The target was a flavodoxin-like domain-containing protein from Pseudomonadota.

Target sequence: MTSIAIFVGTESGNAQMVAEALNDELSRLEHDVEIIEDFDDGLEVLDGHEAIIISCSTHGLGELPDNIIPLHDAMKEDTPDLSAVKYGVIALGDQTYSDTFCQAGKDMDAVFTACGAKRVGVRLEVDACTQPLPDEEAIDWVKEWLDLL

Starting minibinder sequence: MRRRRRRRRRKLLRRQRKNIRRQFRYLDRYFKKIERRNDPKLKKYVKEFYKIYRDYRRNLGSDIYVLYALLSEAKFIIRFLYRNFGVPPYYEF

Modelled complex:
């Protein structure tokens, strides 16, 4: 049993739908899950989490969704010590915008690593063009991620 | 076993339908921004989106794959506007 926080970056709802699907699956597997979508208090949200899944959409031409910008910017400025944190990344994007494909999730991955967190497994990258059901992709991914944790 | 599997399936479909509705509302805002530009070259694509949105609203009870197909058609217009007219995708993926 592992306590898992899911940090959600989205405006249109895709990454939240992914987080809700993961919550159902992880709870079925007897893990405690907390979904976090409000990051206005900056770094406080990081307190007490040793396992984190980042579920993050990409806005426009590679921009972070507005709700997660405060966390990203605070982590980049202050570089808190996350060396006790293991994390995974589910990055959503669209290959039509190939120069910035999944860029928001890549940016979140980079800032967690810069703070010393350990990424478990591969970053899942979901392409809206070819993979219209990101929740189903994420459920398959999380089963592998749990085994590597 | 069958009841638990059916209950999980119904919960998944409700979540997906809720998300499709949220995405269409977000697309509505996007296409209203495009419409306010008053660009004659873009007008027909705004009209095409609202035909799709009307079909979506008329088909809310349809199979989930019908609803995703309508959403996909709408997103194709955003990709087309970017590729052919350079209109930024003020939309989230």
């Amino acid at each position: 049993m592992t306590s898992i926080a899911i940090f959600v970056g989205t405006e249109s709802g895709n990454a939240q739908m992914v987080a809700e699907a993961l919550n159902d699956e992880l709870s079925r597997l007897e893990h405690d899950v907390e979904i976090i979508e409000d990051f206005d208090d900056g770094l406080e949200v990081l307190d007490g989490h040793e396992a984190i899944i980042i579920s993050c959409s990409t806005h426009g031409l590679g921009e972070l969704p507005d709700n997660i910008i405060p966390l990203h910017d605070a982590m980049k400025e202050d570089t808190p010590d996350l060396s006790a944190v293991k994390y995974g990344v589910i990055a959503l994007g669209d290959q039509t915008y190939s120069d910035t494909f999944c860029q928001a999730g890549k940016d979140m991955d980079a800032v967690f690593t810069a703070c010393g967190a350990k990424r478990v497994g591969v970053r899942l990258e979901v392409d809206a063009c070819t993979q219209p059901l990101p929740d189903e992709e994420a459920i398959d991914w999380v089963k592998e991620w749990l085994d590597l944790l | 076993m069958r009841r638990r599997r059916r209950r999980r399936r119904r919960k998944l479909l409700r979540r997906q339908r809720k998300n499709i509705r949220r995405q269409f509302r977000y697309l509505d805002r996007y296409f209203k921004k495009i419409e306010r530009r008053n660009d004659p070259k873009l007008k027909k694509y705004v009209k095409e989106f609202y035909k799709i949105y009307r079909d979506y609203r008329r088909n809310l009870g349809s199979d989930i794959y019908v609803l995703y197909a309508l959403l996909s058609e709408a997103k194709f217009i955003i990709r087309f506007l970017y590729r052919n007219f350079g209109v930024p995708p003020y939309y989230e993926f």

All structures and outcomes described here were computed, and are plausible predictions that have not been checked by experiment.

## Candidate 1

The binder received two replacements, Gln16 to Glu and Ile78 to Thr. Gln16, in helix 1, had hydrogen-bonded to target Asp135, while Ile78, in helix 3, had only grazed target Tyr97. The predicted effect was negative, and the starting design remained the incumbent. Glu16 lay near target Asp135 and Glu136, suggesting charge repulsion; Thr78 stayed peripheral.

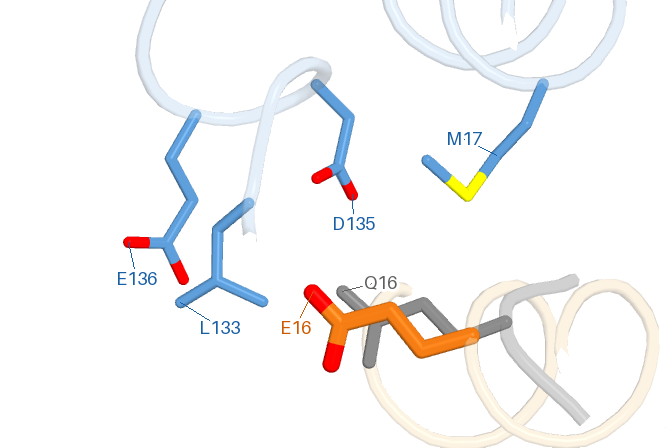
Binder Gln16 to Glu beside target Asp135 and Glu136, with the old side chain gray, the new one orange and target residues blue. The close-ups each come from a single predicted structure, whose polar contacts are dashed; the text counts only contacts that most of the models share.

## Candidate 2

Gln23 to His was paired with Phe93 to Asp. Binder Gln23 had hydrogen-bonded to target Asn14, and the terminal Phe93 had rested against target Gly93, Asp94 and Tyr97. This candidate was a poorer predicted binder. His23 kept the bond, but Asp93 lost the Tyr97 contact and brought a like charge near target Asp94, probably the greater cost.

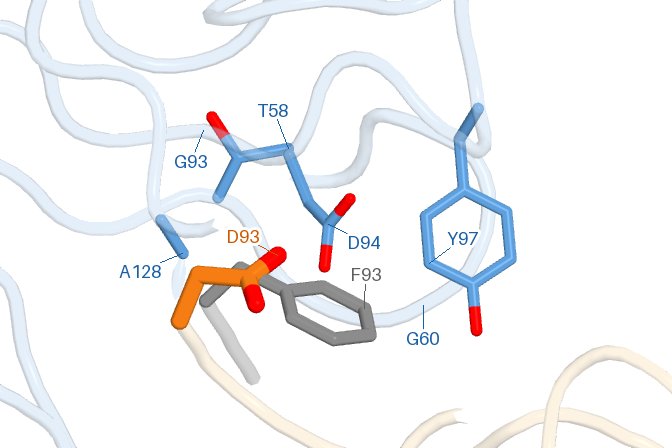
Binder Phe93 to Asp near target Gly93, Asp94 and Tyr97.

## Candidate 3

Gln16 to Glu recurred, now with Tyr90 to Phe. Binder Gln16 had bonded to target Asp135, and Tyr90, in the terminal loop, had brushed target His59. The predicted effect was negative. Although Phe90 gained a backbone hydrogen bond to His59, Glu16 again faced Asp135, strengthening the case for repulsion.

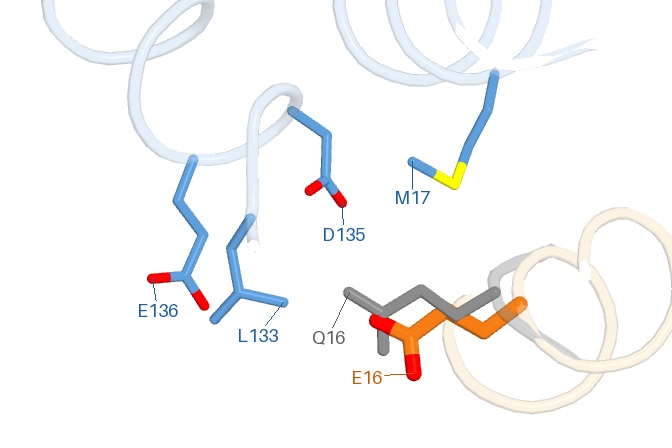
Binder Gln16 to Glu with target Met17, Leu133, Asp135 and Glu136.

## Candidate 4

The replacements were Arg8 to Tyr and Glu92 to Ala. Binder Arg8 had leaned on target Arg28, while Glu92 had hydrogen-bonded to side chains and backbone along the target's Thr10–Ser12 loop. A poorer predicted binder resulted. Tyr8 bonded to target Glu25, but Ala92 could not sustain the side-chain network, whose loss likely outweighed that gain.

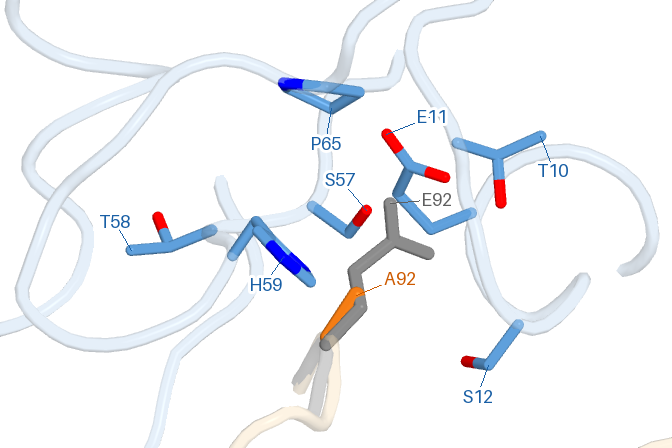
Binder Glu92 to Ala beside target Thr10, Glu11 and Ser12.

## Candidate 5

Arg83 to Asp accompanied Glu92 to Arg. Binder Arg83 had contacted target Thr96, and Glu92 had engaged the target's Thr10–Ser12 loop. The predicted effect was strongly negative. The binder could not be placed reliably, so new contacts were unknown. A bulky cation plausibly suited a site rich in hydrogen-bond donors badly, though Asp83 may have contributed.

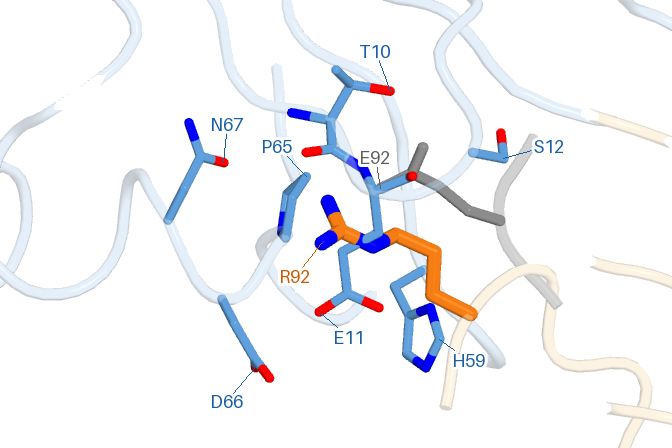
Binder Glu92 to Arg, overlaid on the earlier design's pose, near target Thr10, Glu11 and Ser12.

## Candidate 6

This candidate combined Tyr26 to Phe with Pro88 to Glu. Binder Tyr26 had lain against target Glu11 and Ser12, hydrogen-bonding to the former; Pro88 had no consistent partner. It was a poorer predicted binder than the incumbent. Phe26 preserved the packing without the bond, and Glu88 reached target Leu61. The missing hydroxyl, or a loop loosened by losing proline, could have been responsible.

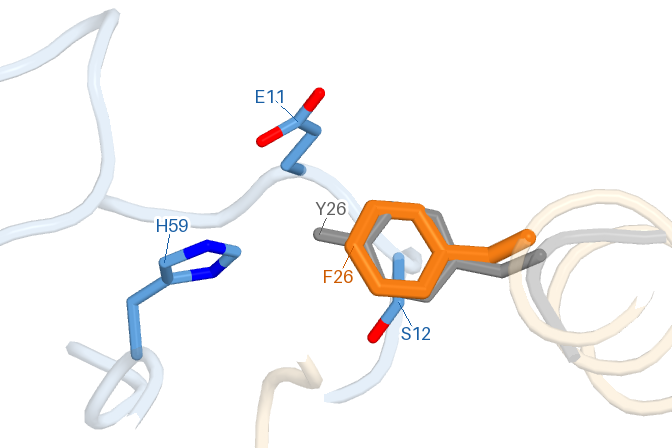
Binder Tyr26 to Phe with target Glu11, Ser12 and His59.

## Candidate 7

Arg8 to Gln and Tyr26 to Leu altered binder residues that had touched target Arg28 and target Glu11 and Ser12, respectively. Together they had a negative predicted effect. Gln8 bonded to target Glu25, while Leu26 retained only the Ser12 contact. Alongside candidate 6, this suggested that the tyrosine's bond to Glu11 mattered, although neither candidate isolated it.

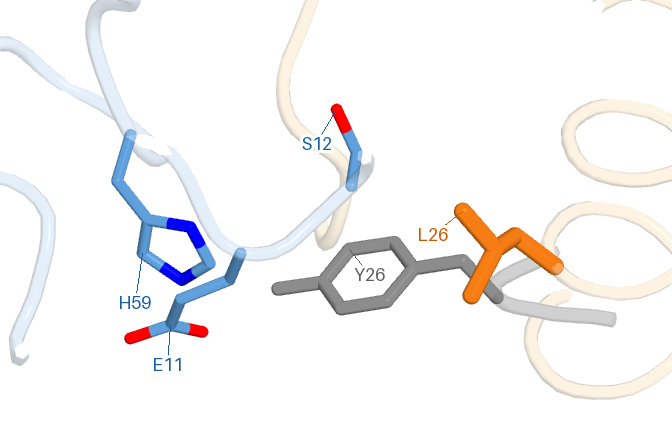
Binder Tyr26 to Leu near target Glu11, Ser12 and His59.

## Candidate 8

Lys11 to Tyr came with Tyr82 to Ile. Binder Lys11 had formed a salt bridge with target Asp24, and Tyr82 had nestled against target Leu61 and Tyr97. The result was a far poorer predicted binder, with no dependable arrangement of the complex. Removing the charge pair, the broad aromatic surface or both may have caused this.

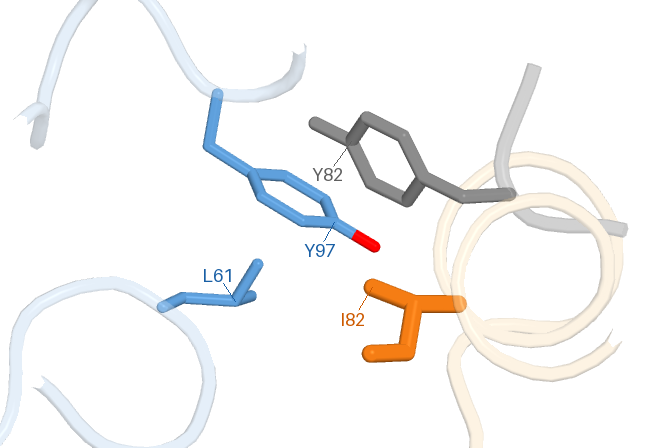
Binder Tyr82 to Ile beside target Leu61 and Tyr97.

## Candidate 9

Helix 1 of the binder received Arg4 to Phe and Gln16 to Arg. Arg4 had made no lasting contact, whereas Gln16 had bonded to target Asp135. The predicted effect was positive, and both replacements passed into the new incumbent. Arg16 formed salt bridges with target Asp135 and Glu136 and lay along Leu133, and binder Lys18 gained a bridge to target Glu20. Since Phe4 found no steady partner, charge complementarity at position 16 was the likelier reason, consistent with both Glu16 candidates.

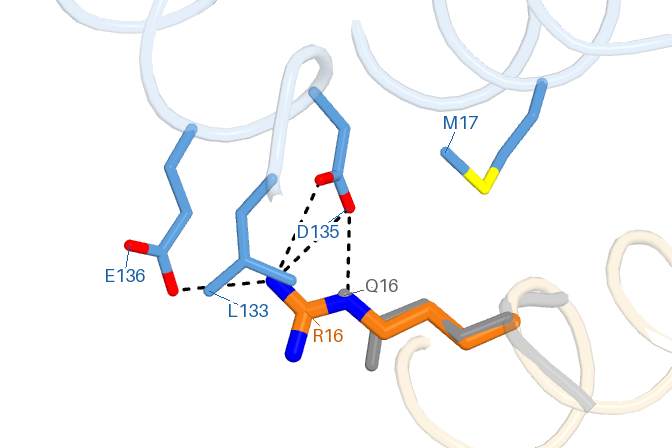
Binder Gln16 to Arg with target Leu133, Asp135 and Glu136.

## Candidate 10

Asn19 to Tyr was combined with Tyr82 to Met. Binder Asn19 had hydrogen-bonded to target Gly13 and Asn14, and Tyr82 had spanned target Leu61 and Tyr97. This was a much poorer predicted binder. Tyr19 kept the Asn14 bond but lost Gly13, Met82 lost Leu61, and binder Arg22 and Tyr26 lost bonds to target Glu11. The larger residue at 19 may have displaced its neighbours, compounding the reduced packing at 82.

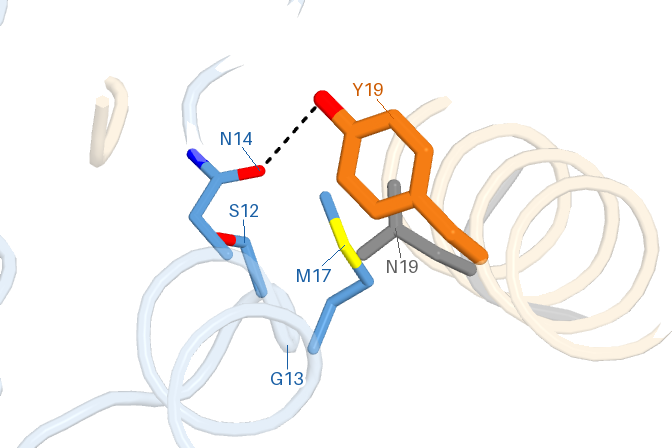
Binder Asn19 to Tyr near target Gly13, Asn14 and Met17.

## Candidate 11

The replacements were Arg79 to Tyr and Glu92 to Leu. Binder Arg79 had formed a salt bridge with target Asp94, while Glu92 had held the target's Thr10–Ser12 loop. Their predicted effect was strongly negative. Both new side chains settled against target Tyr97, with Tyr79 also touching Thr96. Such packing apparently could not substitute for the polar interactions lost.

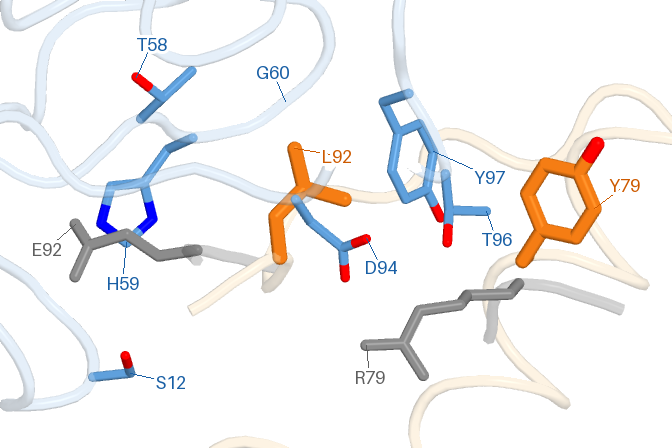
Binder Glu92 to Leu and Arg79 to Tyr with target Ser12, Asp94, Thr96 and Tyr97.

## Candidate 12

The binder's terminal loop received Tyr91 to Ser and Phe93 to Lys. The old residues had made backbone hydrogen bonds to target Gly60 and to target Ser57 and Thr58, respectively. The candidate proved a poorer predicted binder. Ser91 only skimmed Gly60, Lys93 had no stable contact, and binder Glu92 lost its bond to target Thr10. One or both rings may have helped position the loop's backbone.

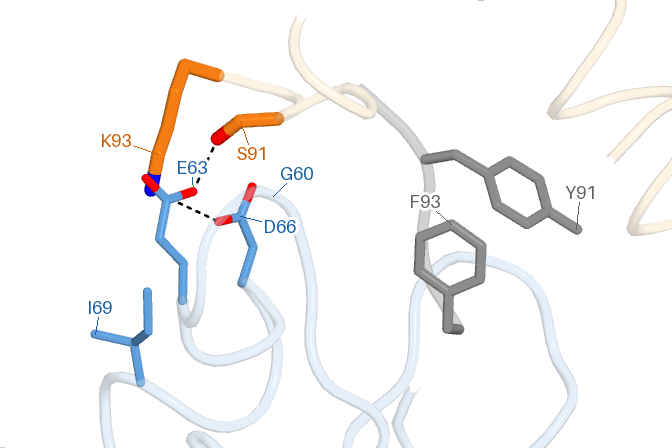
Binder Phe93 to Lys and Tyr91 to Ser, with the old binder overlaid on the new pose, near target Gly60, Glu63 and Asp66.

## Candidate 13

Lys11 to Arg was paired with Arg83 to Asp. Binder Lys11 had bridged to target Asp24, and Arg83 had lightly touched target Thr96. The predicted effect was negative. Arg11 kept its salt bridge, but Asp83 had no steady contact, and binder Arg79 lost its bridge to target Asp94. The new acid, one helical turn away, may have diverted Arg79.

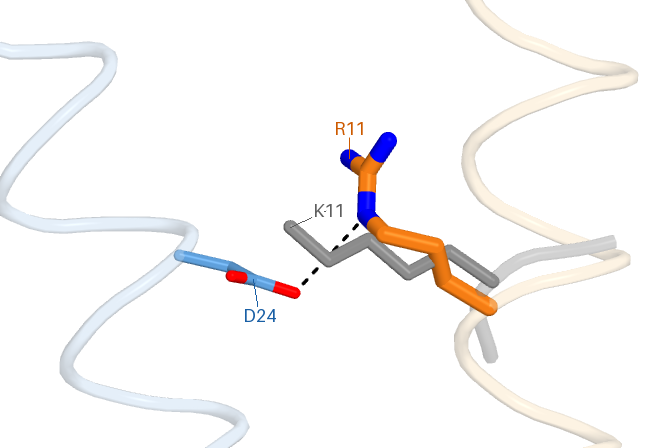
Binder Lys11 to Arg beside target Asp24.

## Candidate 14

Arg16 to His accompanied Arg22 to Gln. Binder Arg16 had paired with target Asp135 and Glu136, while Arg22 had contacted the target's Glu11–Gly13 stretch and Gln16. A poorer predicted binder emerged. His16 touched target Met17 and hydrogen-bonded to Asp135 without salt bridges, and Gln22 kept only the bond to target Gln16. Lost charge and reach probably explained the decline.

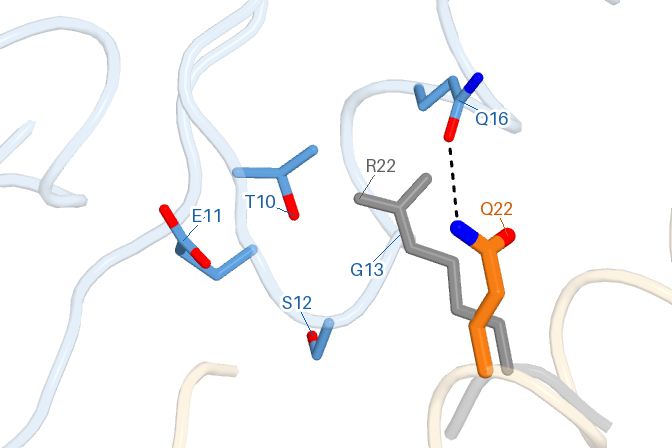
Binder Arg22 to Gln with target Glu11, Ser12, Gly13 and Gln16.

## Candidate 15

This candidate carried Arg8 to Leu and Arg79 to Lys. Binder Arg8 had sat near the like-charged target Arg28, and Arg79 had engaged target Asp94 and Thr96. The predicted effect was negative. Leu8 made no persistent contact, Lys79 retained both partners, and binder Tyr26 lost its bond to target Glu11. The contacts at the replaced positions offered no clear explanation.

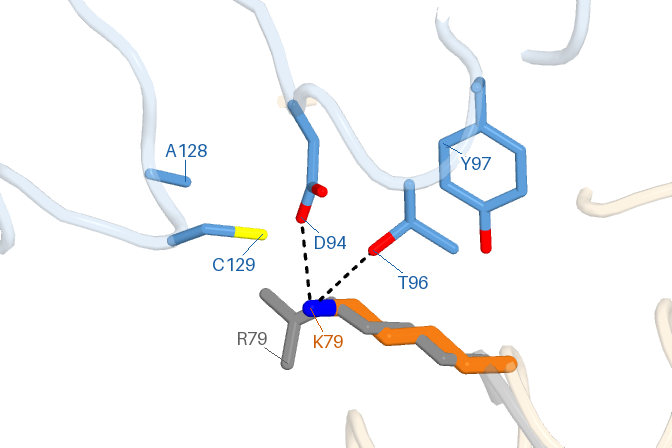
Binder Arg79 to Lys near target Asp94 and Thr96.

## Candidate 16

Leu12 to Met was combined with Lys75 to Leu. These binder residues had made only glancing contact with target Asp135 and Asn14, respectively. The candidate was a better predicted binder and became the incumbent. Met12 remained marginal and Leu75 had no steady partner, but binder Arg22 and Gln23 gained bonds to the backbone of target Ser12, while Asn19 lost its bond to target Gly13. The benefit may have been indirect; the contacts did not establish its cause.

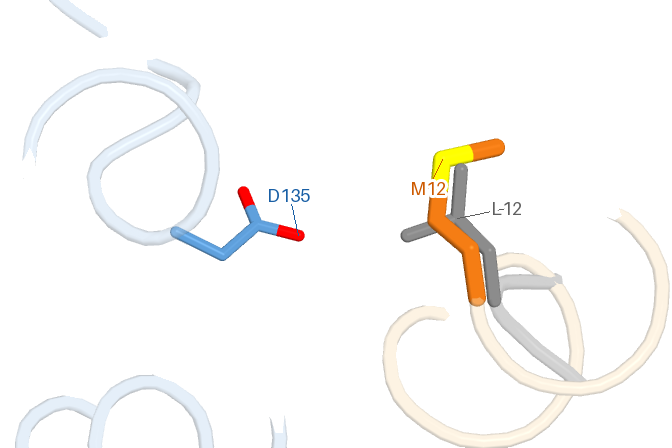
Binder Leu12 to Met beside target Asp135.

## What the predictions favored

Candidate 16 was the best design and a far better predicted binder than the start. It carried Arg4 to Phe, Leu12 to Met, Gln16 to Arg and Lys75 to Leu.

Final sequence: MRRFRRRRRRKMLRRRRKNIRRQFRYLDRYFKKIERRNDPKLKKYVKEFYKIYRDYRRNLGSDIYVLYALLSEALFIIRFLYRNFGVPPYYEF

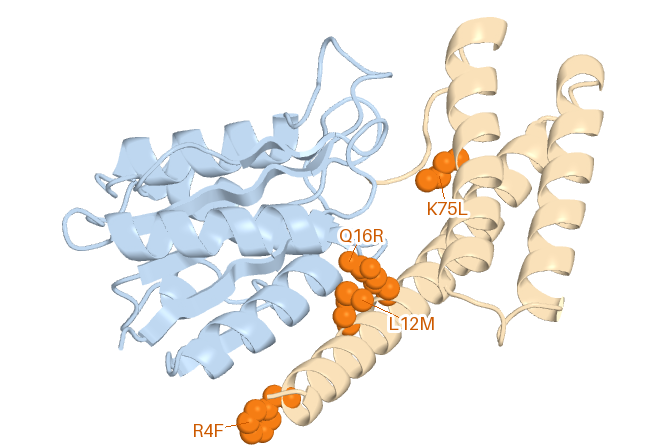
The final complex, with the target pale blue, the binder pale orange and side chains that differ from the start as orange spheres.

Because replacements came in pairs, preferences at single positions remained inferences. Along binder helix 1, the predictions favored positive charges facing target acids, most clearly Arg16 opposite Asp135 and Glu136, with Lys11 opposite Asp24. Around the target's Glu11–Asn14 stretch, they favored the binder's compact Asn19, long Arg22 and hydroxyl-bearing Tyr26.

In binder helix 3 and the terminal loop, they favored a carboxylate at 92 for the target's Thr10–Ser12 loop, arginine at 79 for target Asp94, and aromatic rings at 82 and 93 against target Tyr97. They disfavored acids at binder positions 16, 83 and 93, extra bulk at 19, and exchanging the hydrogen bonds of Glu92 for a nonpolar or positive side chain.